# A minibinder against the helical face and adjoining strand of a RelE/ParE toxin

The binder covers two helices and a neighbouring strand of a type II toxin-antitoxin system RelE/ParE family toxin from a Verrucomicrobiota bacterium. The helices present leucine, alanine, isoleucine and valine side chains among several acidic residues.

Target sequence: MSFVIKKLPLAEQEALDAAIWYEERQPGLGEEFLNEVDRAVQVLSDSALLPRIRFADVRRAPIHRFKFYGVYYIVREDEVWILAIFHGRRHARQLEERREQIT

Starting design, a minibinder of 92 residues: QEEQIKQMQQETSRRVKTVVKLLKALGKDPEIVERTLKELNETVNSISESVNSSSPEITKGLLKTRLAESRAKRALKGDGEARKLLEKLLAQ

Here is the predicted structure of the unmutated complex.
């Protein structure tokens, strides 16, 4: 099954904020972070239903090398909606607010 | 989402103008300033594609825009490491 990837603007901003943070610690690390985010998202185009549901209908995909970040998303028909790129674990309220934006 | 995409485009466009102003204040070669402006504006014009279609090249352009502003601001304040990192960024 193939999925079309969609991304909320807030998720884009979070990925950029994280990349800037990594880049300031080590030149080049921000681009590496974005590359790993892209790889994690690309895997979802074929396998979005494999990661388990964490709550409601929200799923989390890991990001290689950057283990404390996750790609949080939902599946609507043949679309994957990337809701957030979050550090850590306890984001249920924010994710619920964002999933309500998807019609 | 449409409102958020528009806000992102407007903010990034404003950031590009700031980058150009900072590069001029740093005395950068006009050819480098013009090339940088053109490259960063291409990213601004394509923001809706990145947000809705997961385009990694546009996302990297957004990163470059933010880094250029941050490094140029620090370089104007005398941060030599930021100046070197800005030079590397502009040479890409």

All structures and binding effects described here are computed, not measured. Each trial is compared with the working design, the best one up to that point.

## Binder helices 3 and 1

Trial 1 makes L62R+R71M in binder helix 3, where L62 rests against target E12 and L16, and R71 forms a salt bridge with target E23. Predicted affinity decreases sharply, and the binder cannot be placed reliably. Putting a charge beside target L16 and removing the salt bridge could each contribute.

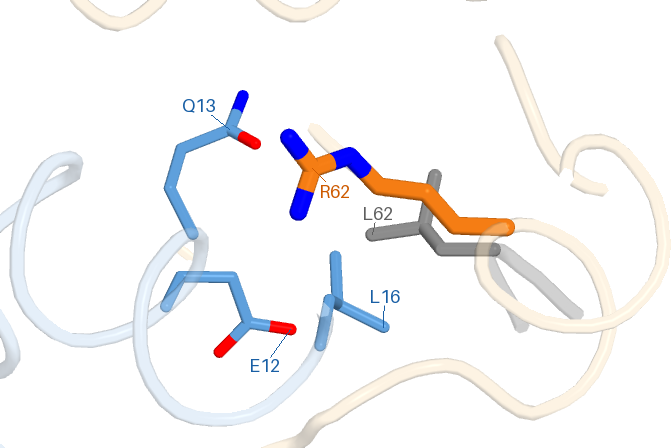
L62R overlaid on the earlier pose, with the old side chain gray, the new one orange and target E12, Q13 and L16 blue. Throughout, dashed lines are the polar contacts of just the one model drawn; the text follows the consensus of the predictions, so the two can differ.

Trial 2, L62V+L63M, changes the same L62 and its neighbour, which touches target A19, I20 and L34. Predicted affinity decreases. In a shifted pose, V62 keeps only target L16, while M63 trades target I20 for G30 and E31. The leucines may simply fit better, though their effects are not separated.

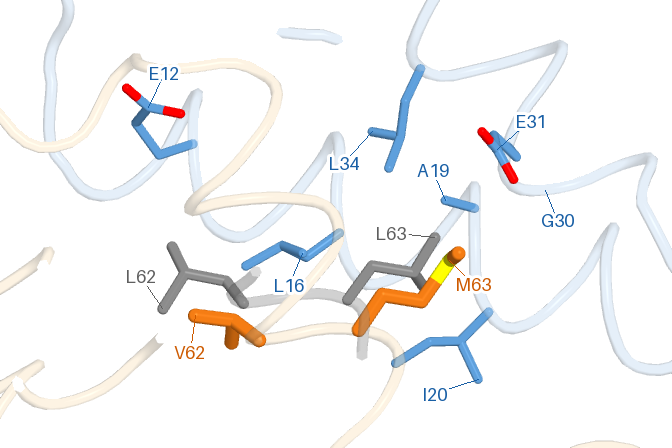
L62V+L63M with target E12, L16, A19, I20, G30, E31 and L34.

In trial 3, M8H replaces a helix 1 methionine lying against target E12 and Q13. The result is a large decrease in predicted affinity. H8 finds no lasting partner, the binder moves, and its S50 loses a hydrogen bond to target E12. A polar ring probably cannot lie where the flexible methionine does.

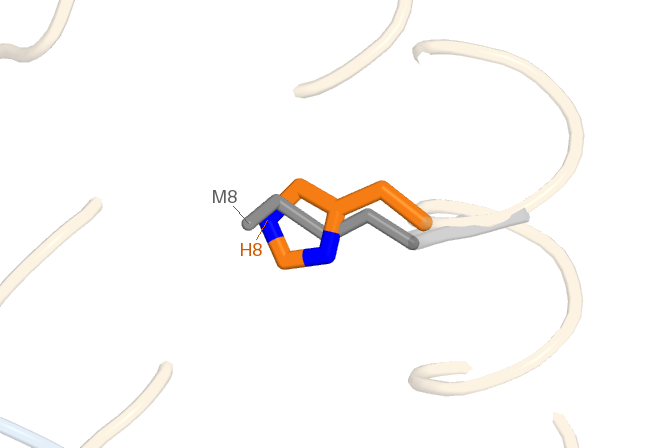
M8H, with the old binder overlaid on the new pose.

## The loop before helix 3 and the binder's N-terminus

Trial 4 introduces P56F at a loop proline that touches only target D38. Predicted affinity increases, and the substitution enters the working design. F56 reaches target K7, A15, V37, D38 and V41, with a backbone hydrogen bond to D38. The backbones of binder S53 and S55 also gain bonds to target K7. The ring appears to fill a largely nonpolar pocket between the target's helices and strand, outweighing losses that include the salt bridge from binder R66 to target D17.

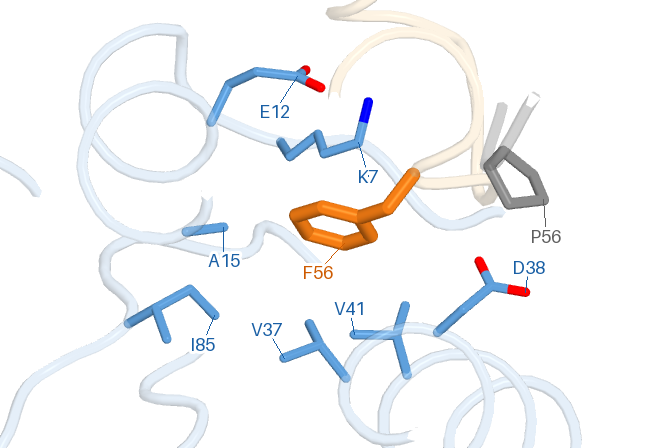
P56F among target K7, A15, V37, D38 and V41.

Trial 5, S53K+F56K, replaces that ring and a serine whose backbone bonds to target K7. Predicted affinity decreases steeply, leaving no dependable pose. Lysine is likely a poor match for the nonpolar pocket, and target K7 could repel either new charge.

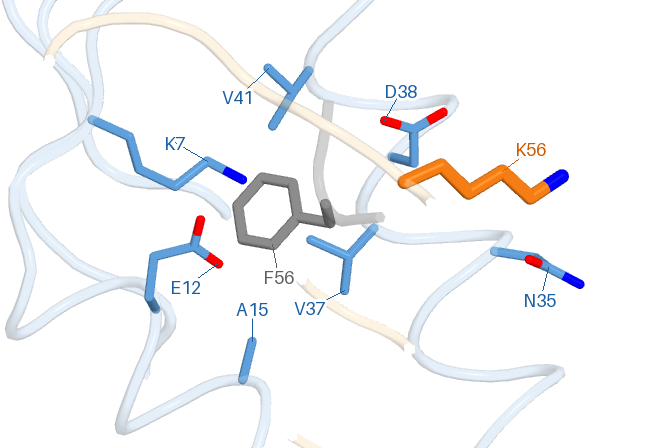
F56K with target K7, A15, V37, D38 and V41.

Trial 6 makes Q1M+Q4M at the binder's N-terminus, where Q1 touches target L8 and P9, and Q4 touches target P9. Predicted affinity increases, and both methionines are carried forward alongside F56. M1 keeps only target P9, while M4 covers target P9 and L10. Nonpolar side chains plausibly suit this patch better than amides, but neither substitution can be credited alone.

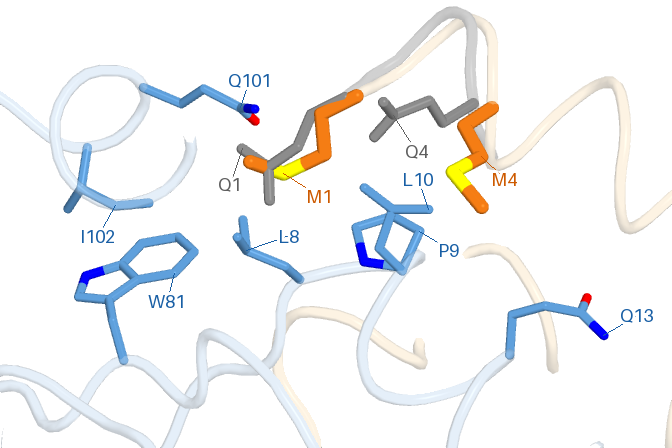
Q1M+Q4M near target L8, P9, L10 and W81.

Trial 7, F56L, exchanges the ring spanning target K7, A15, V37, D38 and V41 for leucine. There is a decrease in predicted affinity. L56 meets only target L34 and D38, and binder S50 and V51 lose their backbone bonds to target K7. Hydrophobicity alone seems insufficient without the ring's reach and shape.

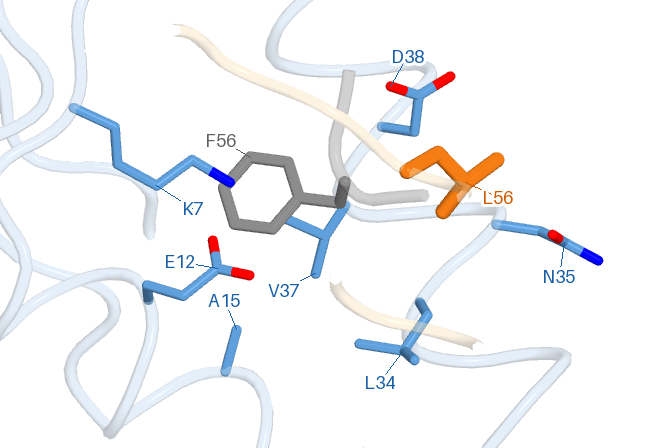
F56L with target K7, A15, L34, V37 and D38.

In trial 8, S50E+F56Q alters the pocket residue and a helix 2 serine whose backbone bonds to target K7. Predicted affinity decreases greatly, and no reliable complex emerges. Glutamine probably suits the pocket poorly, while the glutamate may be repelled by target E12.

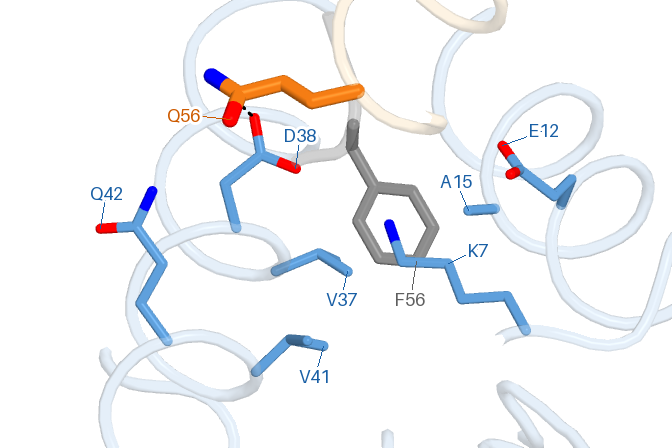
F56Q with target K7, A15, V37, D38 and V41.

## Helix 3 across the target's helices

Trial 9 combines M8Q+L62H. In the working design, M8 only grazes target P9 and E12, and L62 sits on target L16. A large decrease in predicted affinity follows. Q8 still brushes target P9 and H62 still meets target L16, although binder I5 leaves P9. These small changes explain little; the loss of nonpolar character may matter more.

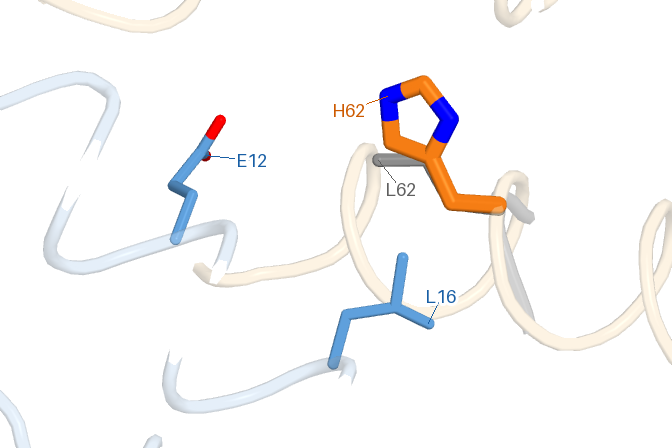
L62H beside target E12 and L16.

Trial 10, T59P, replaces a threonine that hydrogen-bonds to target E12 through both backbone and side chain and lies against target E12, A15, L16 and L34. Predicted affinity decreases sharply. P59 holds no stable contact, and binder V51 loses its backbone pairing with target K7. Proline has neither a hydroxyl nor a backbone NH, which likely accounts for the cost.

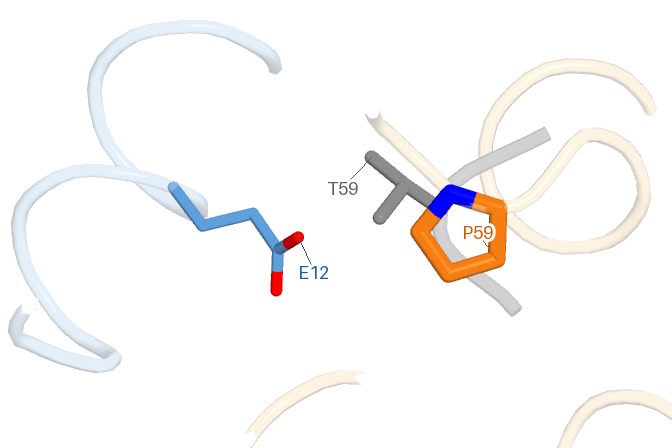
T59P and target E12, with the old binder overlaid on the new pose.

Trial 11 makes L63Y+L67H. L63 now contacts target L16, A19, I20, G30 and L34, and L67 touches target E23. Predicted affinity decreases markedly. Y63 hydrogen-bonds to target E23 and the E31 backbone but leaves L16 and I20, while H67 meets target I20 and E23. Binder T59 loses its backbone bond to target E12. The new polar bonds apparently do not repay these losses.

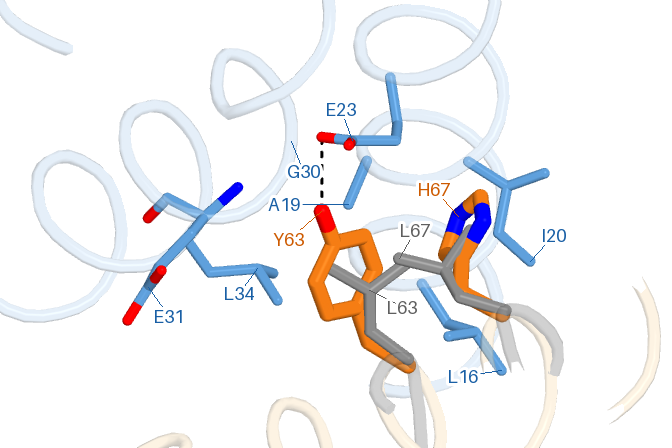
L63Y+L67H with target L16, A19, I20, E23, E31 and L34.

## The flanks at target K7 and E23

Trial 12, S50N+S55Y, changes two serines whose backbones bond to target K7. The decrease in predicted affinity is large. Both new residues still bond to K7, but binder S53 no longer does, and binder V51 slips off target P9. Larger side chains may distort this turn.

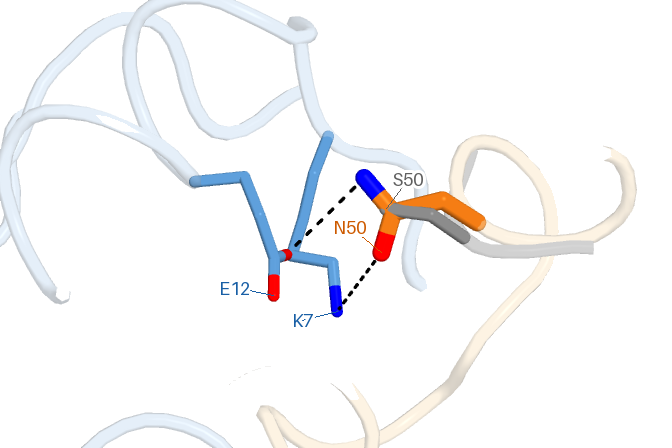
S50N beside target K7 and E12.

In trial 13, L63I+L67F replaces the leucine bridging the target's helices and the one against target E23. Predicted affinity decreases steeply. I63 retains only target L16 and L34, while F67 spreads over target A19, E23, G30, E31 and L34. The pose shifts and binder M1 and M4 lose their contacts, suggesting that repacking one end of the interface lifts the other.

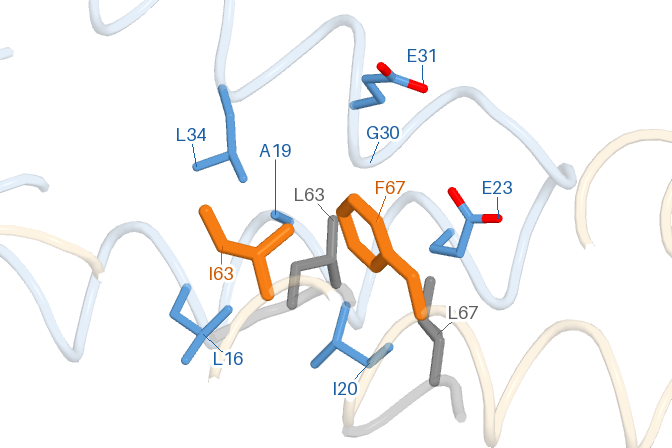
L63I+L67F with target L16, A19, E23, G30, E31 and L34.

Trial 14 makes S55Q+R71L, where the S55 backbone bonds to target K7 and R71 pairs with target E23. Predicted affinity again decreases greatly. Q55 preserves the backbone bond, L71 has no lasting contact, and binder F56 loses target V41. The missing salt bridge is a likely cause, consistent with trial 1, although R71 is never changed alone.

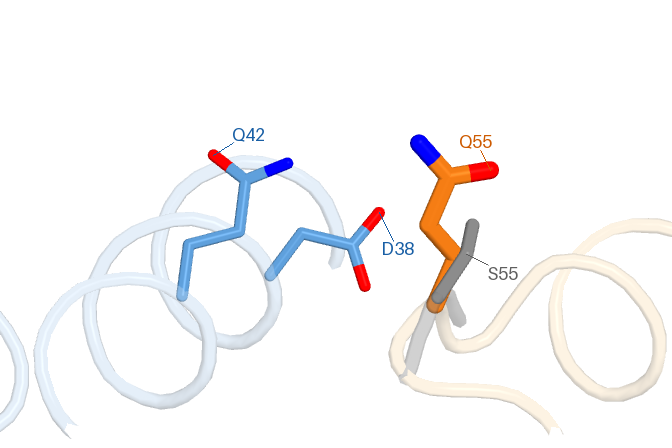
S55Q near target D38 and Q42.

Trial 15 tests L67F by itself, at the leucine touching target E23. It brings a sharp decrease in predicted affinity. F67 adds target A19, G30 and E31, yet binder S50 and V51 lose their backbone bonds to target K7. As in trial 13, a ring here seems to gain local packing at the expense of distant contacts.

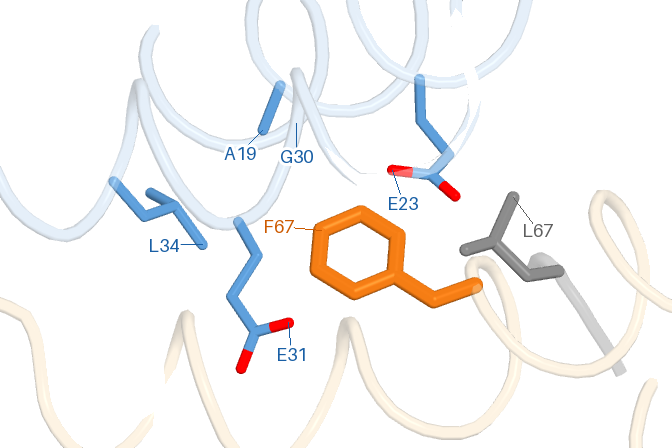
L67F with target A19, E23, G30, E31 and L34.

## The central patch and its rim

Trial 16, I58F, enlarges a helix 3 residue that only skims target E12. Predicted affinity decreases. F58 settles against E12, but binder T59 loses its backbone bond to that glutamate and binder V51 leaves target W81. The ring may disturb a more useful interaction than it supplies.

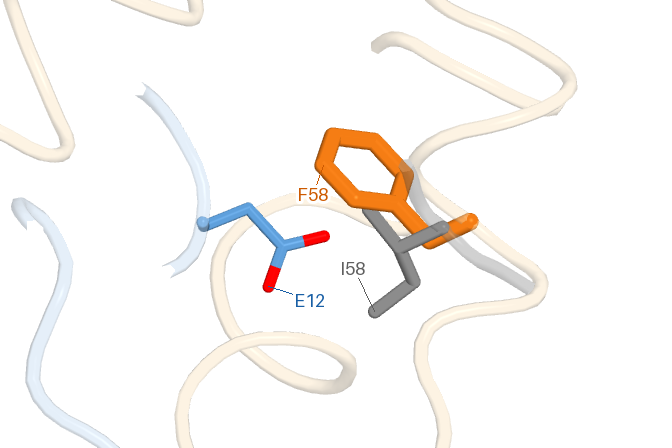
I58F beside target E12.

Trial 17, F56S+L85K, changes the pocket ring and a helix 4 leucine resting on target P27. The pair decreases predicted affinity. S56 hydrogen-bonds to target D38 and touches target L34, while K85 scarcely reaches target P27. Vacating the pocket probably contributes, though the lysine may share the cost.

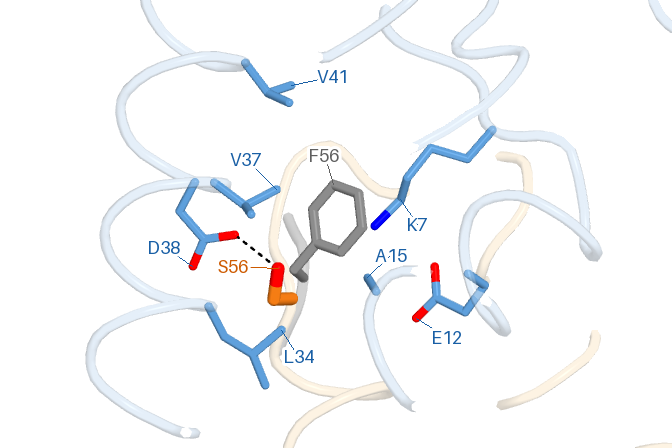
F56S with target K7, A15, L34, V37, D38 and V41.

Trial 18 makes L63F at the leucine contacting target L16, A19, I20, G30 and L34. Predicted affinity is essentially unchanged, and the working design keeps leucine. F63 retains all those partners and adds target E23 and E31. There seems to be room for a ring, but no clear benefit from reaching the acidic rim.

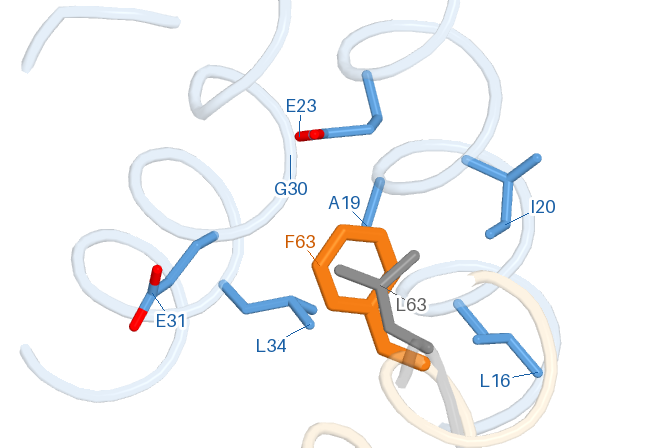
L63F with target L16, A19, I20, E23, G30, E31 and L34.

## The whole interface

The best design is that of trial 6, carrying Q1M+Q4M+P56F. Its interface is modelled with confidence, and its predicted affinity is far above that of the start.

Final sequence: MEEMIKQMQQETSRRVKTVVKLLKALGKDPEIVERTLKELNETVNSISESVNSSSFEITKGLLKTRLAESRAKRALKGDGEARKLLEKLLAQ

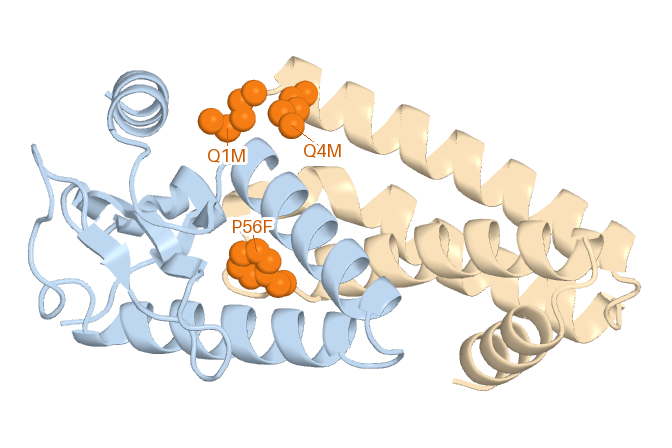
The final complex, with the target pale blue, the binder pale orange and the side chains of Q1M+Q4M+P56F as orange spheres.

The predictions favor phenylalanine at binder position 56, reaching target A15, V37 and V41, and methionines at 1 and 4, tested only together, over target P9 and L10. They favor keeping the serine-rich turn from binder S50 to S55, whose backbone bonds to target K7, and methionine at binder position 8. Along helix 3, the preferred pattern is T59 bonding to target E12, leucine at 62, leucine or phenylalanine at 63, and L67 and R71 against target E23.

The predictions argue against smaller or polar residues at binder position 56, proline at 59, histidine at 8, and phenylalanine at 58 or 67. Paired substitutions also suggest avoiding polar residues at 62, bulkier ones in the turn, and the loss of R71. Added local contacts tend not to raise predicted affinity when they cost backbone hydrogen bonds to target K7 or E12.